The target is an antibiotic biosynthesis monooxygenase family protein from Actinomadura, or possibly one domain of it. Its binding site spans helices, strands and loops, and the binder is a 93-residue helical minibinder. All outcomes here are predictions, drawn from complexes that are themselves modelled rather than measured.

Target sequence: MTATGRVRVLVWHRPGERADELAAQYHRISRAMAGTPGLLGNELWECGDQRVVMSEWADADAFDRWARDAAQHRVTASLREYRAPDDPPALLCRVVDREGAGRNVREGAGESDREGAREGAPESGREAADAVRGDHV

Starting binder: MTRMEFLQKMKKEYGKELTNSEVRNAMSDLITYGQFKLSDAEFKGDFNLEKFKSSLYEFAENRMKELSEEDAKEFKEAVKEFLEKFEKFVKSQ

A model of the two together, with the target as the first chain:
Amino acid sequence: MTATGRVRVLVWHRPGERADELAAQYHRISRAMAGTPGLLGNELWECGDQRVVMSEWADADAFDRWARDAAQHRVTASLREYRAPDDPPALLCRVVDREGAGRNVREGAGESDREGAREGAPESGREAADAVRGDHV
Amino acid sequence: MTRMEFLQKMKKEYGKELTNSEVRNAMSDLITYGQFKLSDAEFKGDFNLEKFKSSLYEFAENRMKELSEEDAKEFKEAVKEFLEKFEKFVKSQ
Repeated sequence: MTATGRVRVLVWHRPGERADELAAQYHRISRAMAGTPGLLGNELWECGDQRVVMSEWADADAFDRWARDAAQHRVTASLREYRAPDDPPALLCRVVDREGAGRNVREGAGESDREGAREGAPESGREAADAVRGDHV
Repeated sequence: MTRMEFLQKMKKEYGKELTNSEVRNAMSDLITYGQFKLSDAEFKGDFNLEKFKSSLYEFAENRMKELSEEDAKEFKEAVKEFLEKFEKFVKSQ
């Protein structure tokens, strides 16, 4: 059994009519974050009228080192205006299990036999701003 | 009321009470960082009040580097007040 140390950090935003502006700032910030030690990726989620910026990190320590760096406050400042006091709390979540839905056993060889590689979903390279930085800095 | 709910309540209160936008933003950043630290500690089942306070004071020291001397003084006072309220809340449970 393999335990993952990965964490996902979620920060809520409510852009109203400015969702396209938020997405543009998210993309710019995600590009600026490229190469951050331990950052695995960023995503922008739509949840009703809210937007969640999610970042995934190799472990909580990698995220903590980045979050505590004073310089990152400046990188994420443009997202702050989309946060509201009544948004859900900012969260750090541990990934305790992950099973790739895109992993297919070769059924063609024996229709009922599905052993095979346990490859995850295709890498998409979708870069996502770390909204955590915009909220906590 | 949970600890997370208390942190969210405090974030709202400082967002309304502080008129200095630089200090208000810094307090929001601090309490948000606290939400992340609390989330991790509660998942692990190892919340420790003194460690939590120490982490937030350390965050505040770094954050003050982006503030004027005057704003940093105001922020420091707000951080102390906030952490005293949080400690009182935690100890009352």

The site combines nonpolar target residues (V9, F63, A90, L91, L92) with charged ones (D64, R68, R74, R80, R83). The binder's second helix makes most of the starting contacts, its first meets the target loop from P85 to P89, and its third reaches R68, H73 and R74. Every swap below is in the binder, and each variant is compared with the best design so far.

L30->E is predicted to destabilize the complex severely. Binder L30, in the second helix, has no lasting contact with the target, and with glutamate the model cannot place the binder reliably. Lost contacts cannot explain this, but a charge here may disturb the binder's own fold.

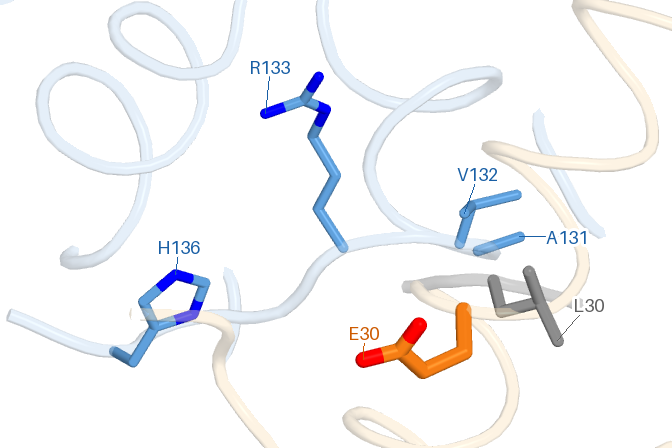
L30->E near target A131, V132, R133 and H136, with the old side chain gray, the new one orange and target residues blue. Dashes in these pictures mark polar contacts in a single prediction; the text counts only contacts that most of the models share.

R3->Y leaves predicted binding unchanged. Neither side chain at this first-helix position holds on to the target. The binder shifts, bringing its K11 near the like-charged target R83, at no evident cost.

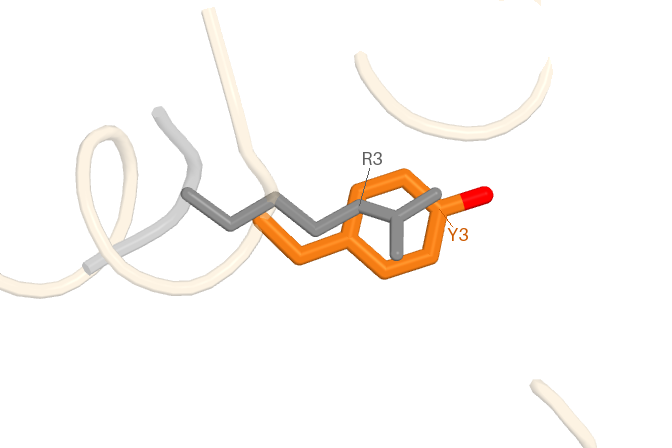
R3->Y, with no target residue close enough to draw.

With F43->M, the modelled interface improves. The second-helix phenylalanine touches only target R94, while methionine lies along L92, C93 and R94. A flexible chain may follow this strand more easily than a rigid ring. The swap is carried forward.

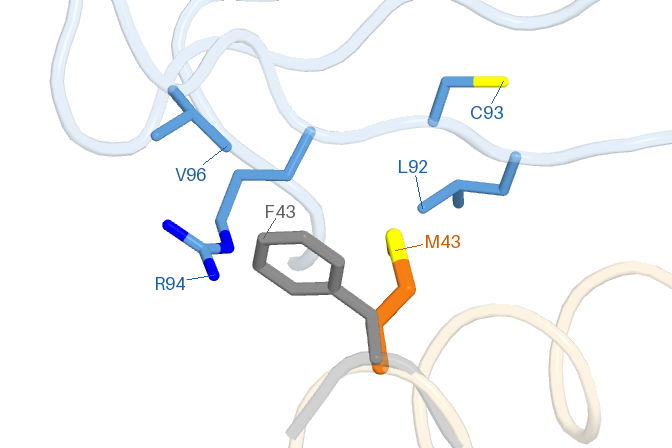
F43->M beside target L92, C93, R94 and V96.

D40->E makes no real difference in silico. The second-helix aspartate grazes target A60 and L92, and the longer glutamate ends up near the similarly negative D61, so the extra reach finds no favorable partner.

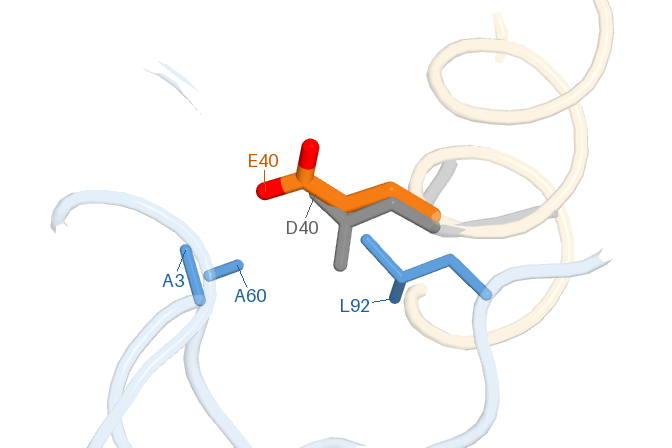
D40->E with target A3, A60 and L92.

T32->I is predicted to stabilize the complex. Threonine, midway along the second helix, hydrogen-bonds to the backbone of target G134 and touches G134 and D135. Isoleucine gives these up and rests against R83 and A90. Meanwhile, target R83 gains a hydrogen bond from binder S28 and a salt bridge from D29, and binder K11 moves away from it. Nonpolar packing and better pairing of the arginine plausibly outweigh the lost bond. The swap is kept.

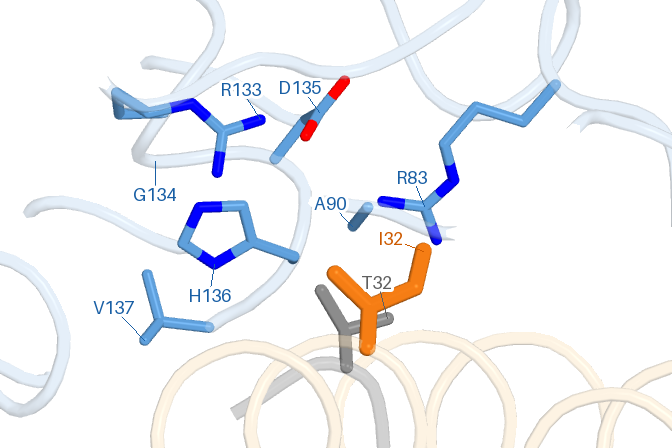
T32->I among target R83, A90 and R133 through V137.

F36->I outperforms the best design so far in silico. Phenylalanine, a turn further along, spreads across target V9, V11, F63, A90, L91, L92, R133 and H136, whereas isoleucine keeps to V9, F63, A90 and L92. Binder S39 now touches L91 and hydrogen-bonds to the L92 backbone, I32 trades A90 for A131, and M43 lets go of L92 and C93. The smaller side chain may let the helix seat better against the strand. It joins M43 and I32 in the best design so far.

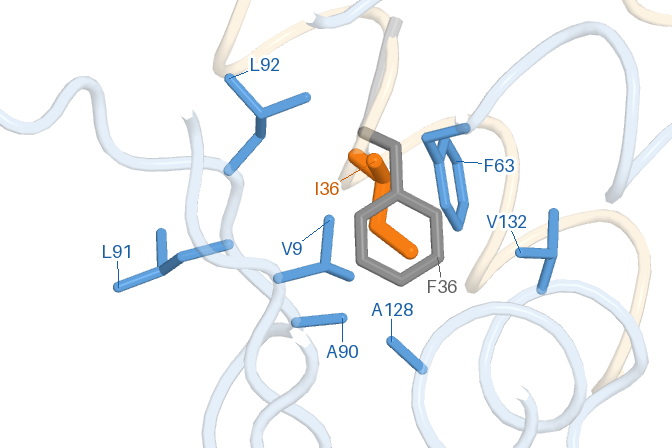
F36->I facing target V9, F63, A90, L91 and L92.

Predicted binding holds steady with N62->E. In the third helix, asparagine hydrogen-bonds to the backbone of target R68 and touches A70. Glutamate retains only the A70 contact, which suggests the bond is dispensable.

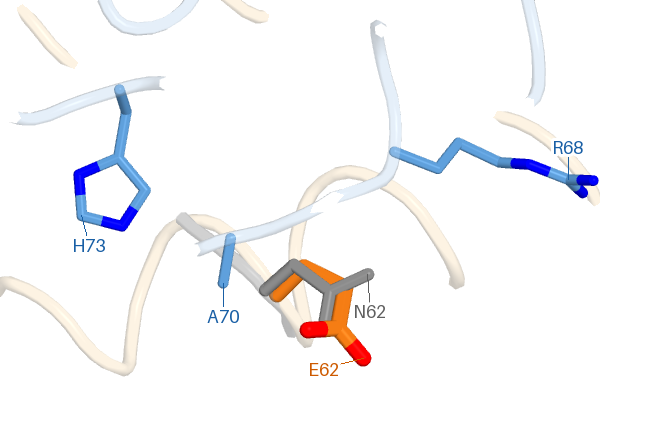
N62->E near target R68, A70 and H73.

The modelled interface deteriorates sharply with I32->F. Isoleucine contacts target R83 and A131, while the ring contacts R83 and A90, and binder K11 loses its hydrogen bond to the D87 backbone. These changes seem small for such a drop, so the ring may simply be too bulky for the space.

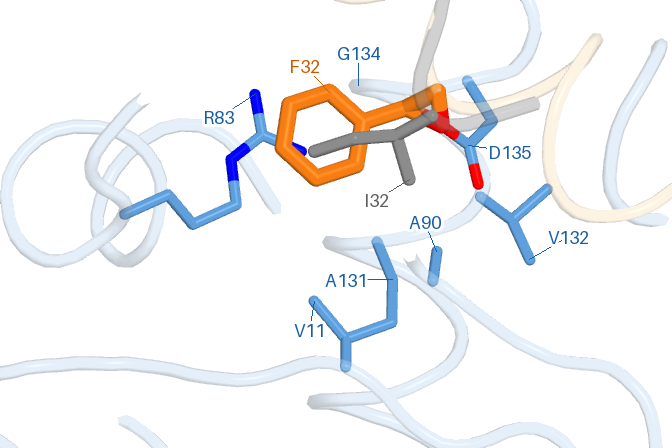
I32->F with target V11, R83, A90, A131 and V132.

I32->V performs about as well as isoleucine in silico. Valine touches target D135 in place of R83 and A131, and binder Y33 and F59 lose contact with V132. A compact, branched, nonpolar side chain appears to matter more here than its exact partners. I32 stays.

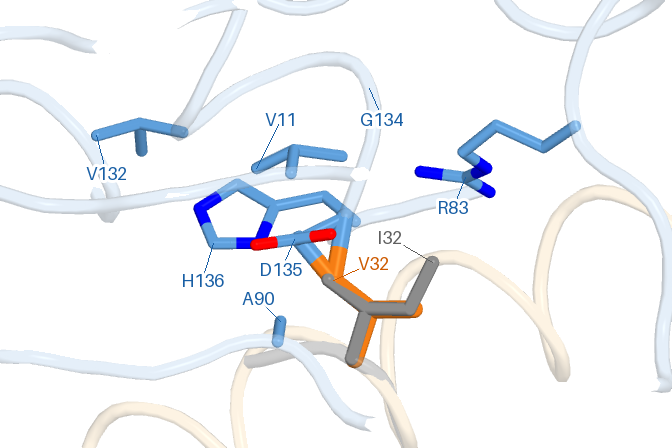
I32->V with target R83, A90, V132 and D135.

K65->E neither stabilizes nor destabilizes the predicted complex. The third-helix lysine only brushes target A70, and glutamate sits against it. Contacts with the target's C-terminal stretch rearrange, bringing binder D29 near the negative D135, but the charge reversal seems to matter little overall.

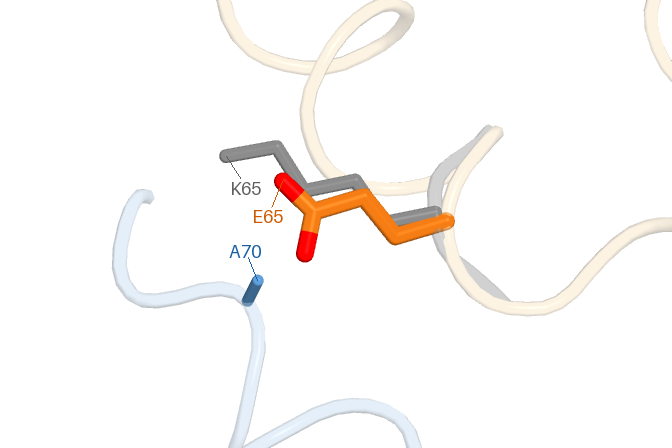
K65->E next to target A70.

With D29->E, predicted binding is essentially unchanged. The second-helix aspartate forms salt bridges with target R80 and R83 and a hydrogen bond to the G134 backbone. Glutamate keeps the R80 bridge, loses the other bonds and approaches the like-charged D135, while binder S28 and I32 also disengage from R83. The contacts do not explain why this costs so little.

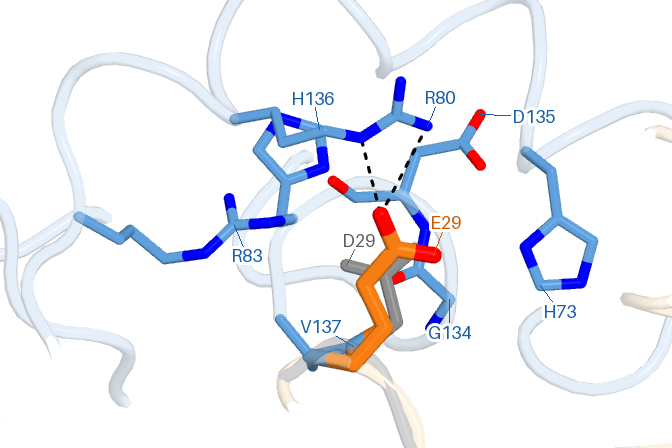
D29->E among target R80, R83, G134 and D135.

S55->A has no clear effect on the modelled interface. Neither residue at this third-helix position keeps a target contact. Contacts elsewhere with target A131 and V132 drop out, a hint that they contribute little.

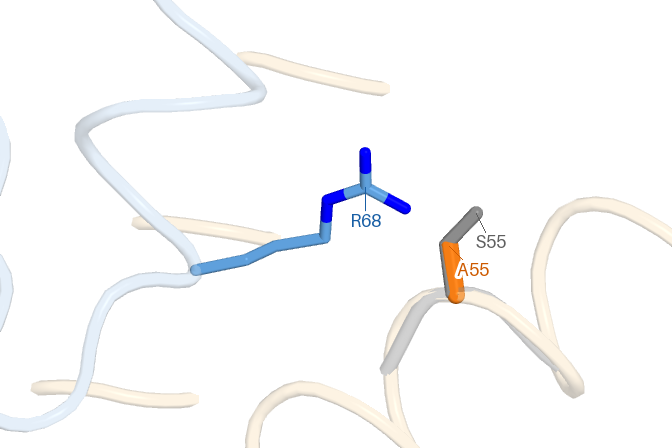
S55->A near target R68.

S28->A also leaves predicted binding where it was. The second-helix serine hydrogen-bonds to target R83, and alanine makes no persistent contact. The bond may be redundant while binder D29 pairs with the same arginine.

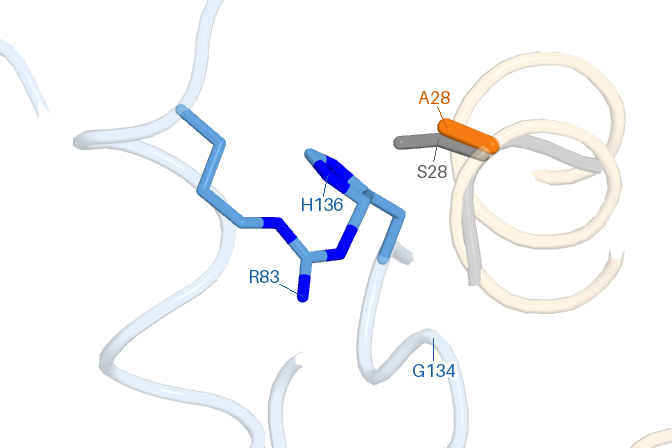
S28->A with target R83, G134 and H136.

I32->E underperforms in silico. Glutamate replaces isoleucine's contacts at target R83 and A131 with a salt bridge to R83 and a touch on H136. However, binder S28 and D29 lose their bonds to R83, and K11 loses its bond to D87. The new charge probably competes for an arginine that is already paired, while sacrificing nonpolar packing.

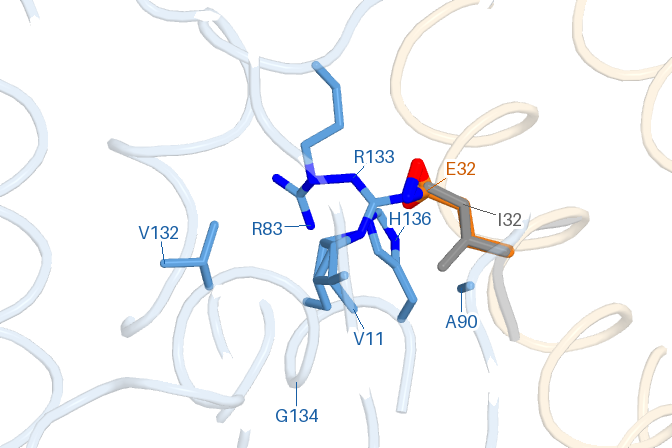
I32->E with target R83, A90, V132 and H136.

Predicted binding is reduced by S39->F. The second-helix serine lies against target L91 and L92 and hydrogen-bonds to the L92 backbone. Phenylalanine touches A90 and L91 but cannot make that bond, and binder Q35 loses its side-by-side contact with A90. This close approach to the strand seems to suit a small polar residue.

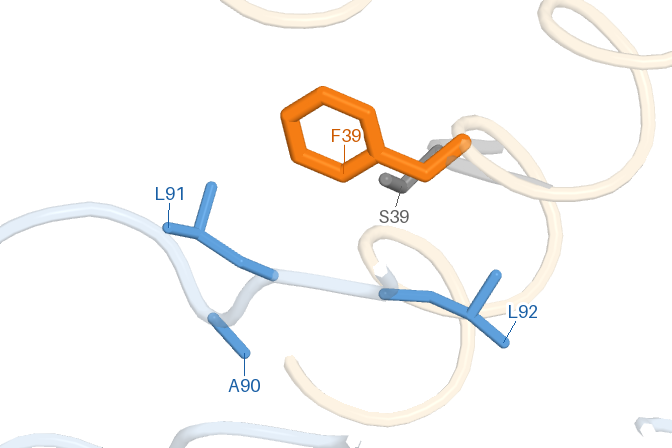
S39->F against target A90, L91 and L92.

R63->A scarcely alters the modelled interface. The third-helix arginine touches target H73 and sits near the positive R80. Alanine keeps the H73 contact and removes the like-charge pairing, but contacts elsewhere with R83 and V132 lapse. Any repulsion is either mild or offset by those losses.

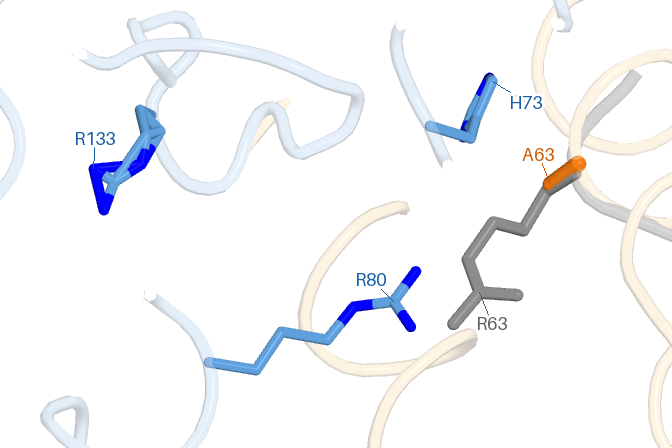
R63->A near target H73, R80 and R133.

For E58->Q, predicted binding is unchanged. The third-helix glutamate lies along target R68 and forms a salt bridge with it, whereas neutral glutamine makes only glancing contact. Water may compete for this charge pair, leaving it worth little.

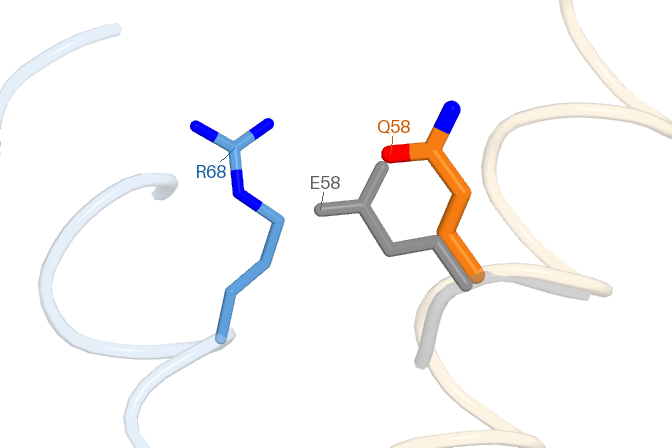
E58->Q beside target R68.

E58->Y likewise matches the best design so far in silico. Tyrosine leans on target R68 without a salt bridge, and contacts elsewhere with A131 and V132 fade. As with glutamine, the negative charge appears optional.

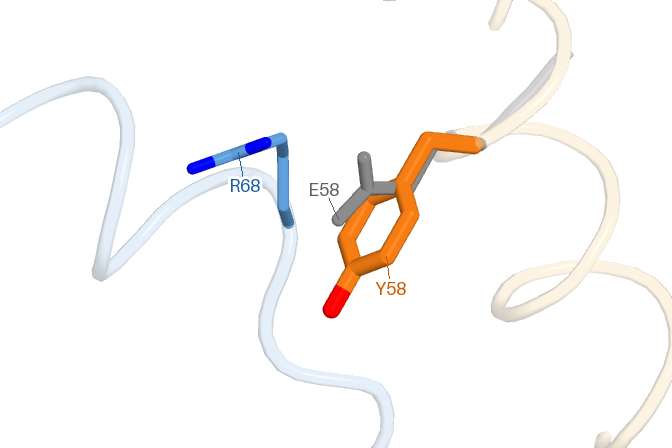
E58->Y beside target R68.

L30->A is predicted to leave the complex about as stable as before. Like leucine, alanine has no sustained target contact, though binder I32 exchanges A131 for V137. Since a smaller side chain is tolerated, the earlier drop with glutamate more likely reflects charge than the loss of leucine.

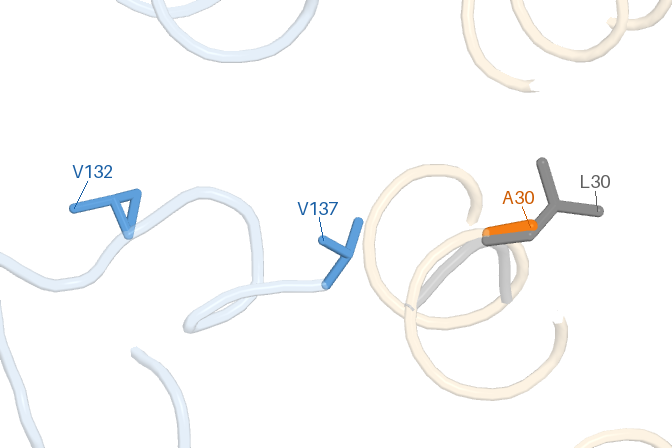
L30->A near target V132 and V137.

The best design overall carries T32->I/F36->I/F43->M, all in the second helix. It far outperforms the starting binder in silico, and its interface is modelled with confidence.

Final binder: MTRMEFLQKMKKEYGKELTNSEVRNAMSDLIIYGQIKLSDAEMKGDFNLEKFKSSLYEFAENRMKELSEEDAKEFKEAVKEFLEKFEKFVKSQ

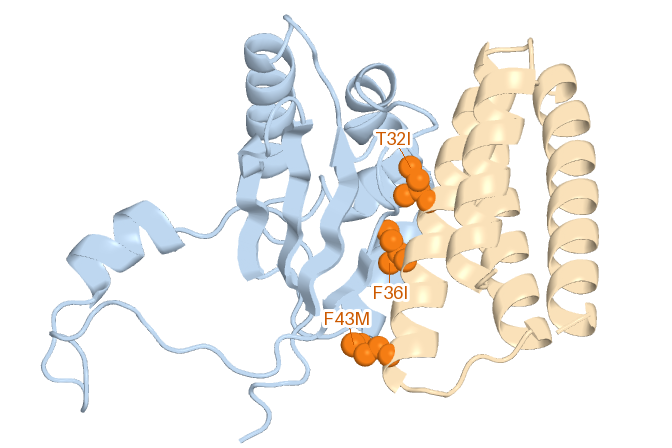
The whole final complex, with the target pale blue, the binder pale orange and side chains that differ from the start as orange spheres.

For this target, the predictions favor a binder whose second helix carries the interface with moderately sized nonpolar side chains. Binder position 32 suits isoleucine or valine near target R83 and the C-terminal stretch. Position 36 prefers isoleucine to phenylalanine against V9, F63, A90 and L92, and position 43 prefers methionine to phenylalanine beside R94. At 39, the models favor a small serine that can bond to the L92 backbone.

Around this core, binder Q8 and K11 bond to the target D87 backbone, Q35 to the A90 backbone, and Y33 and K37 to D64, though no variant tests them directly. Either acidic residue serves at 29, facing R80. Individual swaps at 3, 28, 40, 55, 58, 62, 63 and 65 change little, so a salt bridge or hydrogen bond in the model is not necessarily an important one. The predictions argue against phenylalanine at 32 or 39, and against glutamate at 32 or at 30, even though position 30 makes no lasting contact with the target.